The target is a GIY-YIG nuclease family protein from Alphaproteobacteria: MVRTFHVYILTSVNRNVMYVGVTNNLENRLAEHRSGKGSAFTRRYQVHTLVHAEEYQYIEDAIAREKEIKGWRRSKKDALIEVTNPSWADLFETMVVIDPSLRSG

The starting binder is an antibody Fv: VH: EVQLVESGGGLVQPGGSLRLSCAASGFTFSKYAIHWVRQAPGKGLEWVASIHVLVSRISYADSVKGRFTISADTSKNTAYLQMNSLRAEDTAVYYCARASPPSTPDRLGYWGQGTLVTVSS VL: DIQMTQSPSSLSASVGDRVTITCRASQSIIIDLAWYQQKPGKAPKLLIYSFTNLQSGVPSRFSGSRSGTDFTLTISSLQPEDFATYYCQQESLFSAFALTFGQGTKVEIK

Predicted complex (target, then binder):
């Protein structure tokens, strides 16, 4: 099985709160956040909307990218999201269209 | 109207260096991912490196990591591939390709005509 | 590395034949797929994106389909200009910068 890693950005519905994370299993990690079993931060602020993700083959590249993004001003994070997701759509819903089994678990 | 023109290919000895250029026109350069894709004679397509200036993203294939460097000069609308420590297996036609549309960085809708790099003694 | 396994490596066909080329992705979730055509001495040309969508200017005899992790390019009635090499390429749902091509399928005159 080929391992992949994702750097991802979650937002609250109103986009006021952002969370940047890295994972080796994006679909599982998203399920955790959406069910309230994610980080204390994302649970407290209802930060569940997947607005951006980047795929990496090696964990060290993903960690370096996560650290880079976390250091950006909000306006640059917004630009990153808007390059590929100008409507700020919940990309998890797109994943479910591609693979409906993600909804059930 | 969208054009990509590669240049800088040629004959070089093993261990040598070469810099390829991809001159772009007809679009806002920093908004699109730019990729280098190579093809050895008689072989398939192999992705080499990518750059997205606006979002500061650079990636390399394992076969070239540590030897090749992708960069860009937005004032000249040009991407570069600096190739060091060249090996015979780097012999290929090198294509520059652009994403289309900008929201799908890995969909390669525009390609240059390629520049040949030959690494031989 | 993510692998795209393309089959067959080559095939021989006659004008008018129905041609089917298959590509299998190593991962089924959050992946899209594109098809490219390449003629000798020329750069690749995008034919199909997002599994089934024809790029502008591509003839309707080309079609793409998906069944699970298997993706298929079909040429319904092969024309003389269709003798070429075809590549699948993973499109990530996310901004992928580790692009993966299949090894290619050469379609030759029988």
């Amino acid at each position: 099985m080929v391992r992949t890693f994702h750097v991802y950005i979650l937002t609250s519905v109103n986009r006021n709160v952002m969370y940047v994370g890295v994972t080796n299993n994006l679909e599982n990690r998203l399920a955790e956040h959406r069910s309230g079993k994610g980080s204390a931060f994302t649970r407290r602020y209802q930060v569940h909307t997947l607005v951006h993700a980047e795929e990496y083959q090696y964990i060290e590249d993903a960690i370096a990218r996560e650290k880079e993004i976390k250091g950006w001003r909000r306006s640059k994070k917004d630009a990153l999201i808007e390059v590929t997701n100008p409507s700020w759509a919940d990309l998890f819903e797109t994943m479910v269209v591609i693979d409906p089994s993600l909804r059930s678990g | 109207e969208v054009q990509l023109v590669e240049s800088g290919g040629g004959l070089v000895q093993p261990g040598g260096s070469l810099r390829l250029s991809c001159a772009a026109s007809g679009f806002t350069f920093s908004k699109y991912a730019i990729h280098w894709v190579r093809q050895a004679p008689g072989k398939g397509l192999e992705w080499v490196a990518s750059i997205h200036v606006l979002v500061s993203r650079i990636s390399y294939a394992d076969s070239v990591k540590g030897r090749f460097t992708i960069s860009a000069d937005t004032s000249k609308n040009t991407a570069y591939l600096q190739m060091n420590s060249l090996r015979a297996e780097d012999t290929a036609v090198y294509y520059c390709a652009r994403a289309s549309p900008p929201s799908t960085p890995d969909r390669l809708g525009y390609w240059g005509q390629g520049t040949l790099v030959t690494v031989s003694s | 590395d993510i692998q795209m396994t393309q089959s067959p490596s080559s095939l021989s066909a006659s004008v008018g034949d129905r041609v089917t080329i298959t590509c299998r992705a190593s991962q089924s979730i959050i992946i899209d797929l594109a098809w490219y055509q390449q003629k000798p001495g020329k750069a690749p040309k995008l034919l199909i994106y997002s599994f089934t969508n024809l790029q502008s200017g591509v003839p309707s005899r080309f079609s793409g389909s998906r069944s699970g992790t298997d993706f298929t390019l079909t040429i319904s009635s092969l024309q003389p200009e269709d003798f070429a090499t075809y590549y699948c390429q993973q499109e990530s749902l996310f901004s992928a910068f580790a692009l993966t091509f299949g090894q290619g399928t050469k379609v030759e005159i029988k």

The prefixes H: and L: mark the antibody's heavy and light chains, each numbered sequentially, and residues without a prefix belong to the target. Every structure here is a computer model, and every effect on binding is predicted from those models rather than measured.

The site includes a strand carrying A53, E54 and E55, and several helices. Heavy-chain loops lie against helical L80, V83 and T84, while the light chain's CDR-L3 reaches a largely hydrophobic patch around L26, A53, L91 and M95. The starting design is the initial running best.

The first variant combines L:L93K and L:F94N in CDR-L3. The leucine rests on T94, and the phenylalanine contacts H6, L26, A53, L91 and M95. The pair is predicted to be strongly deleterious, and no reliable complex emerges. Polar side chains probably suit this greasy patch poorly, though the two effects cannot be separated.

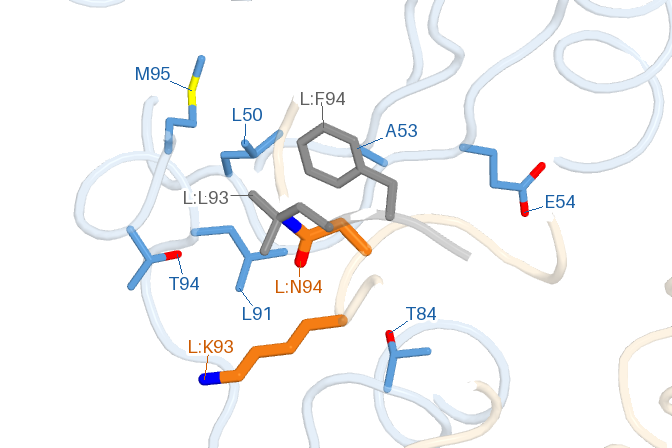
L:F94N and L:L93K near A53, L91, T94 and M95, with old side chains gray, new ones orange and target residues blue. These views use one predicted model apiece and draw its polar contacts as dashes; the text follows the consensus of the predictions, so the two can differ.

Next come H:L54I, H:R57I, H:S103N and L:F94V. Besides L:F94 in its patch, these replace H:L54 against V83, H:S103 against T84, and H:R57, which forms a salt bridge with E54 and a hydrogen bond to the E55 backbone. The predicted effect is severely deleterious, with no dependable pose. Losing the aromatic ring or the arginine's polar bonds could each contribute.

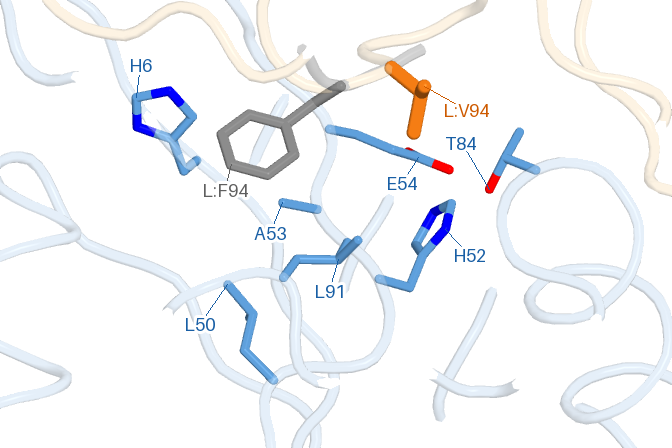
L:F94V among H6, L50, A53 and L91.

L:S95I and L:A96P alter a CDR-L3 serine that only grazes A53 and T84 and an alanine with no lasting contact. Together they are predicted to be beneficial, and both enter the running best. L:I95 forms backbone-to-backbone hydrogen bonds with A53 and E55 and packs against E54 and T84, while L:P96 just brushes E55. L:S92 gains a hydrogen bond to E55, although H:S56 loses its bonds to R65 and K76. Isoleucine favors extended backbones and proline limits flexibility, so the pair may shape the loop to lie along the target strand.

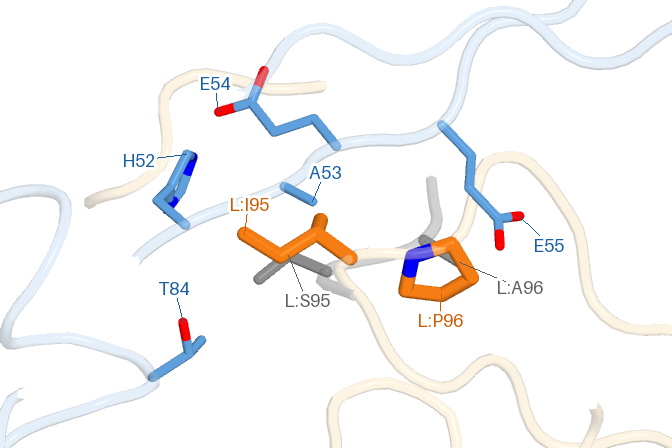
L:S95I and L:A96P beside A53, E54, E55 and T84.

H:L54S shortens the CDR-H2 leucine that leans on V83. This alone is predicted to be highly deleterious. The serine finds no stable partner and the antibody shifts, suggesting that hydrophobic contact with V83 helps position the loop.

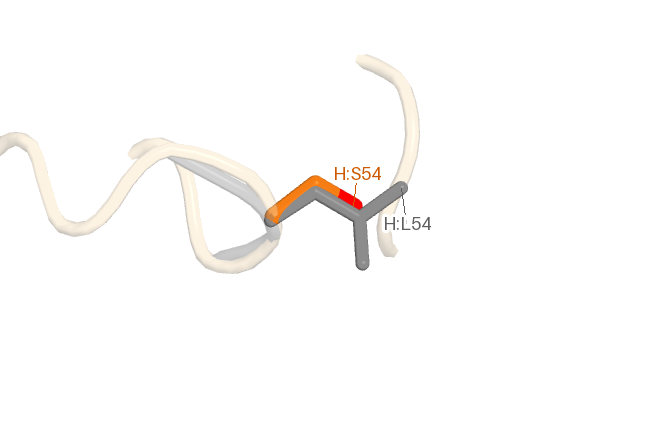
H:L54S, with the earlier binder superimposed on the new pose.

H:L54Y puts an aromatic ring at the same V83 contact. The prediction is again strongly deleterious. In a shifted pose, the tyrosine hydrogen-bonds to R73 and contacts K76 and A79, while H:R57 loses its hold on E55 and Y56. With both serine and tyrosine disfavored, the position seems to need a medium-sized nonpolar residue.

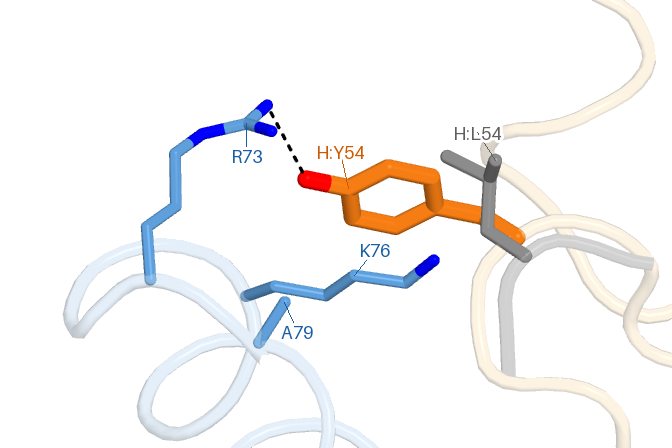
H:L54Y near R73, K76 and A79, with the earlier binder superimposed on the new pose.

In CDR-L1, L:D32K reverses the charge of a residue that scarcely reaches I98. It is predicted to be beneficial and is carried forward. The lysine lies against I98, and framework residue L:R66 gains a hydrogen bond to the I98 backbone. Lysine's longer hydrocarbon stem probably supplies the packing, and its charge may better suit a surface that includes D99.

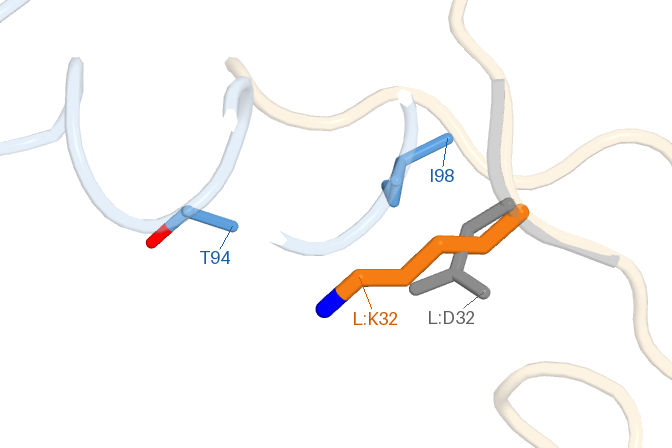
L:D32K beside T94 and I98.

The next variant pairs H:R57M with the reversion L:I95S. The arginine bonds to the E55 backbone and rests on Y56, and the isoleucine pairs with the same strand. The combination is predicted to be markedly deleterious. H:M57 contacts E54, but L:S95 hardly meets E55, and the pose moves. The likely cause is that both positions give up their hydrogen bonds to the strand.

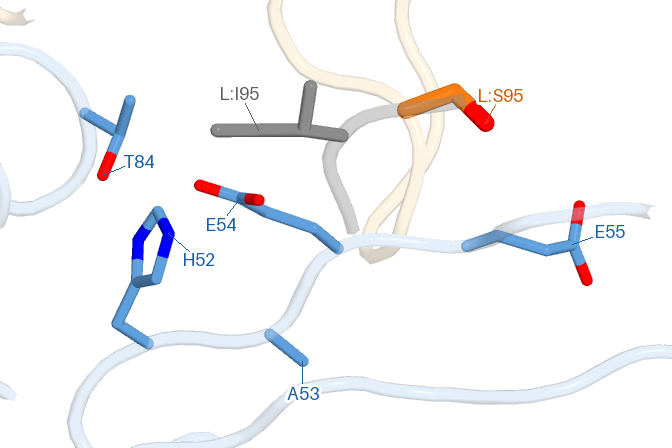
L:I95S beside A53, E54, E55 and T84.

H:V55N and L:F97L change two nonpolar contacts. The valine sits on L80 and V83, with its backbone bonded to R65, and the phenylalanine covers E55 and Q57. A large deleterious effect is predicted, and the antibody cannot be placed with confidence. Either a polar amide against the hydrophobic helix or the missing ring could be responsible.

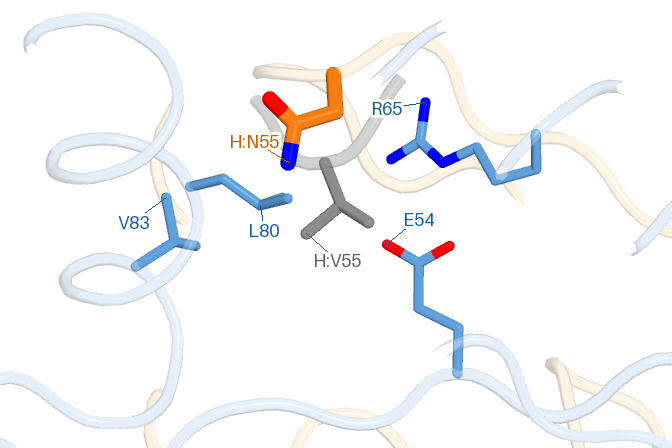
H:V55N near R65, L80 and V83, with the variant superimposed on the earlier pose.

Another variant carries H:S103N, L:K32N, L:N53S and L:I95S. H:S103 now only skims T84 and L:N53 has no regular partner, whereas L:K32 contacts I98 and L:I95 holds the strand. This set is predicted to be strongly deleterious. L:N32 leaves I98, L:S95 loses the strand pairing, and the other two add little contact. The backbone bonds vanish in both reversions to serine, which suggests that L:P96 cannot maintain them alone.

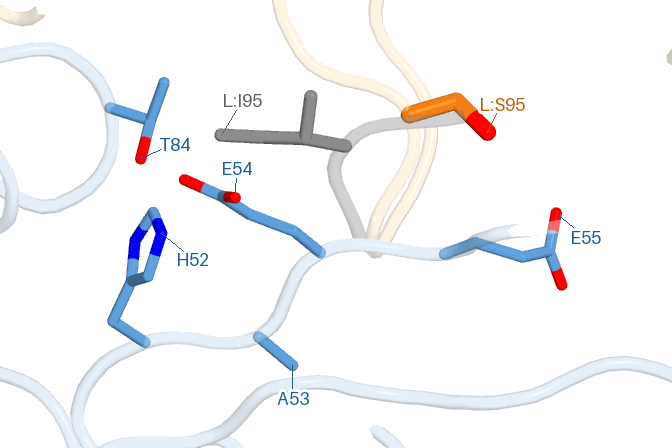
L:I95S with H52, A53, E54, E55 and T84.

L:F97S, by itself, removes the ring lying over E55 and Q57. The mutation is predicted to be severely deleterious, leaving no trustworthy pose. A broad side chain appears important here, even though its partners are polar, since their carbon stems also offer packing surface.

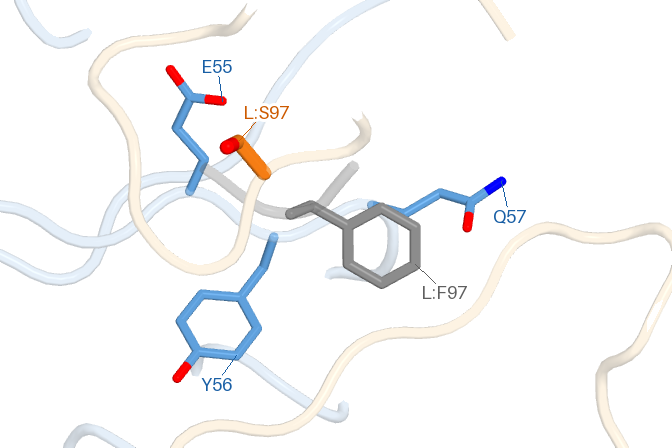
L:F97S near E55, Y56 and Q57, with the variant superimposed on the earlier pose.

H:P102V and L:Q27L replace a CDR-H3 proline in faint contact with V83 and T84 and a CDR-L1 glutamine bonded to the V2 backbone. Their joint effect is predicted to be highly deleterious, with no convincing complex. These modest contacts do not explain so large a change.

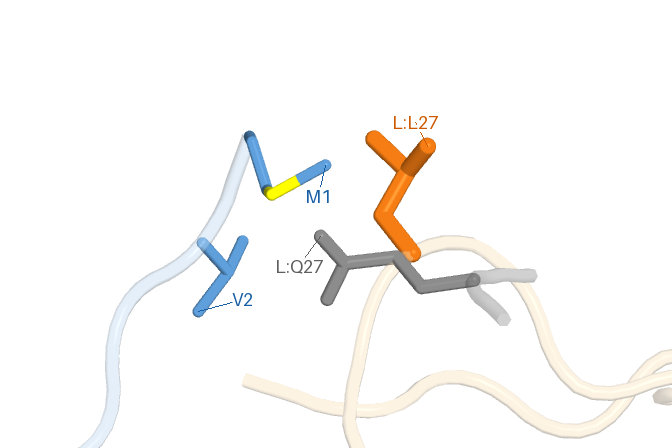
L:Q27L near M1 and V2, with the variant superimposed on the earlier pose.

H:H52F, H:P101S, L:I30L and L:I31R arrive together. H:H52 grazes V83 and T84, H:P101 makes no steady contact, L:I30 touches E27, M95, I98, D99 and L102, and L:I31 brushes I98. The variant is predicted to be beneficial and becomes the running best. H:F52 settles onto V83 and T84, and L:R31 forms a salt bridge with E55. L:L30 keeps the old partners except D99, and H:S101 remains out of contact. The added packing and the charge pair are plausible contributors, but neither is tested alone.

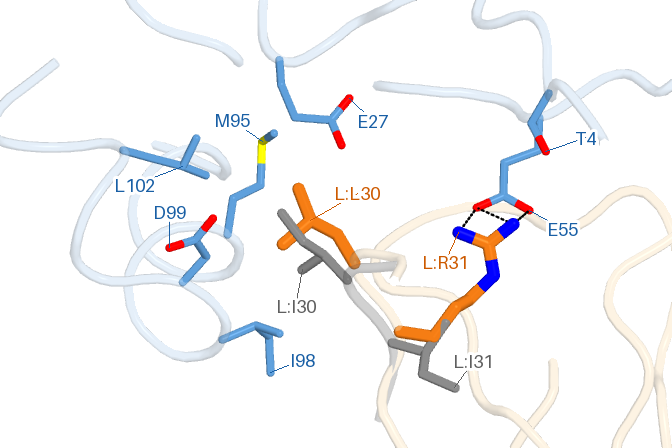
L:I30L and L:I31R with E27, E55, M95, I98 and L102.

The following variant combines H:S103G, L:F51Y, L:F94L and L:F97W. At this stage H:S103 rests on T84, L:F51 on I98, L:F94 in the hydrophobic patch, and L:F97 on T4, E55, Y56 and Q57. The outcome is predicted to be deleterious. L:W97 reaches Y58 and hydrogen-bonds to Q57, but L:L94 retains only A53, and H:G103 and L:Y51 loosen their contacts. Lost packing, perhaps especially in the patch, seems to outweigh anything the tryptophan adds.

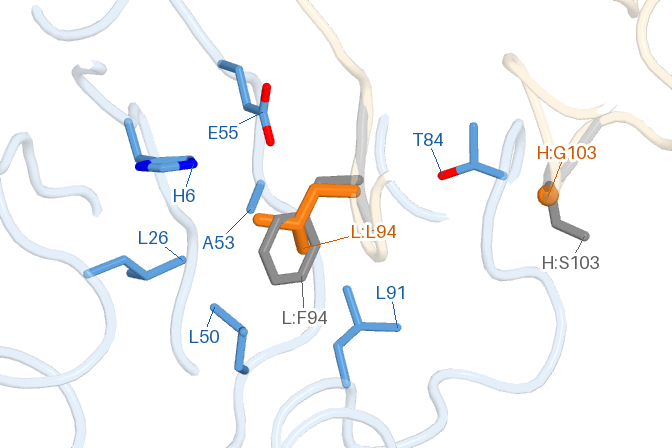
L:F94L and H:S103G with H6, L26, L50, A53, T84 and L91.

H:P102L and L:L93Y change the proline at the edge of V83 and T84 and a leucine now lying on M95 and I98. They are predicted to be neutral, so the running best stands. Both new residues keep the same partners, and L:R66 trades its bond to I98 for a salt bridge with D99. There is apparently room for a ring at L:93, without an evident advantage.

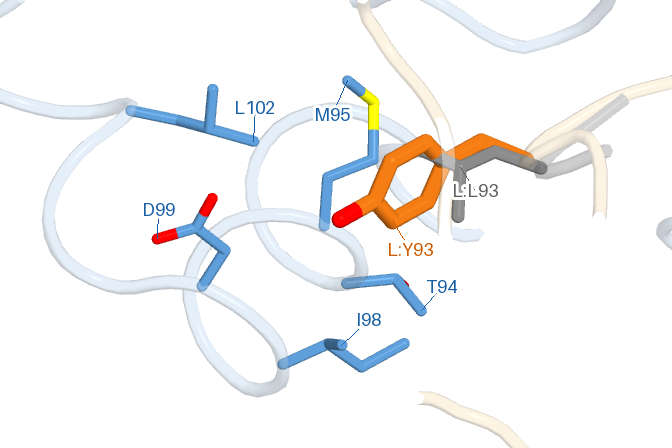
L:L93Y near T94, M95 and I98.

L:Q27D replaces the glutamine that hydrogen-bonds to the V2 backbone. Its predicted effect is neutral, and it is not kept. The aspartate makes no persistent contact, so this bond near the target's terminus probably contributes little.

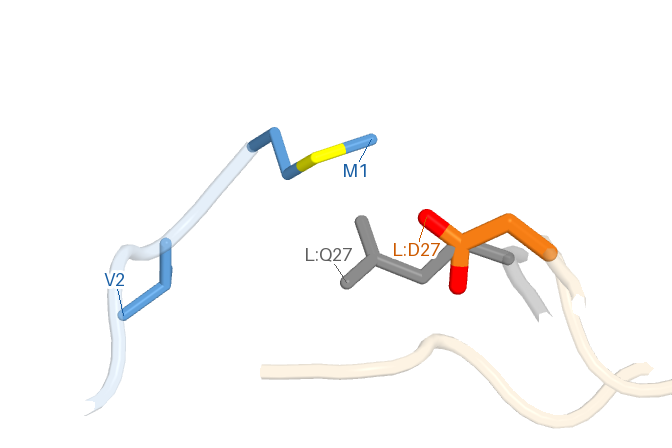
L:Q27D beside M1 and V2.

H:P102S swaps the proline skimming V83 and T84 for a small polar residue. This too is predicted to be neutral and is left out. The serine hydrogen-bonds to the V83 backbone, a gain that may merely offset lost bonds to water or added loop flexibility.

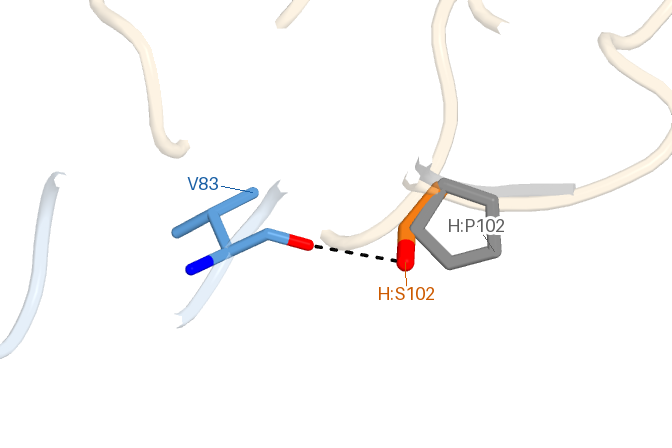
H:P102S beside V83.

The overall best design carries H:H52F, H:P101S, L:I30L, L:I31R, L:D32K, L:S95I and L:A96P, a set predicted to be strongly beneficial relative to the start, with a confidently modelled interface. Its sequence is: VH: EVQLVESGGGLVQPGGSLRLSCAASGFTFSKYAIHWVRQAPGKGLEWVASIFVLVSRISYADSVKGRFTISADTSKNTAYLQMNSLRAEDTAVYYCARASSPSTPDRLGYWGQGTLVTVSS VL: DIQMTQSPSSLSASVGDRVTITCRASQSILRKLAWYQQKPGKAPKLLIYSFTNLQSGVPSRFSGSRSGTDFTLTISSLQPEDFATYYCQQESLFIPFALTFGQGTKVEIK

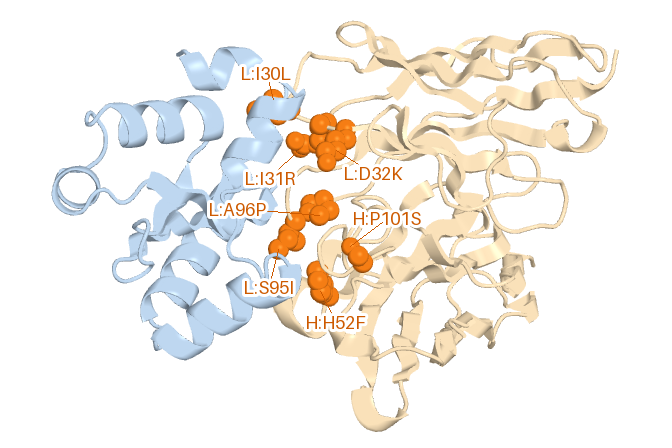
The final complex, with the target pale blue, the binder pale orange and side chains that differ from the start as orange spheres.

For this target, the predictions favor a CDR-L3 that fills the hydrophobic patch with phenylalanine at L:94, pairs with the A53 to E55 backbone through L:I95 followed by L:P96, and lays an aromatic ring at L:97 over E55 to Q57. They also favor nonpolar CDR-H2 residues around V83, most clearly leucine at H:54, alongside H:F52 and H:V55, with H:R57 bonding to the strand. In CDR-L1, long basic side chains are preferred: lysine at L:32 against I98 and, less certainly, arginine at L:31 opposite E55. The models argue against shrinking the aromatic anchors, making the hydrophobic contacts polar, or accepting new contacts that displace the pose. Single hydrogen bonds at the rim, as at L:27 and H:102, are expected to matter little.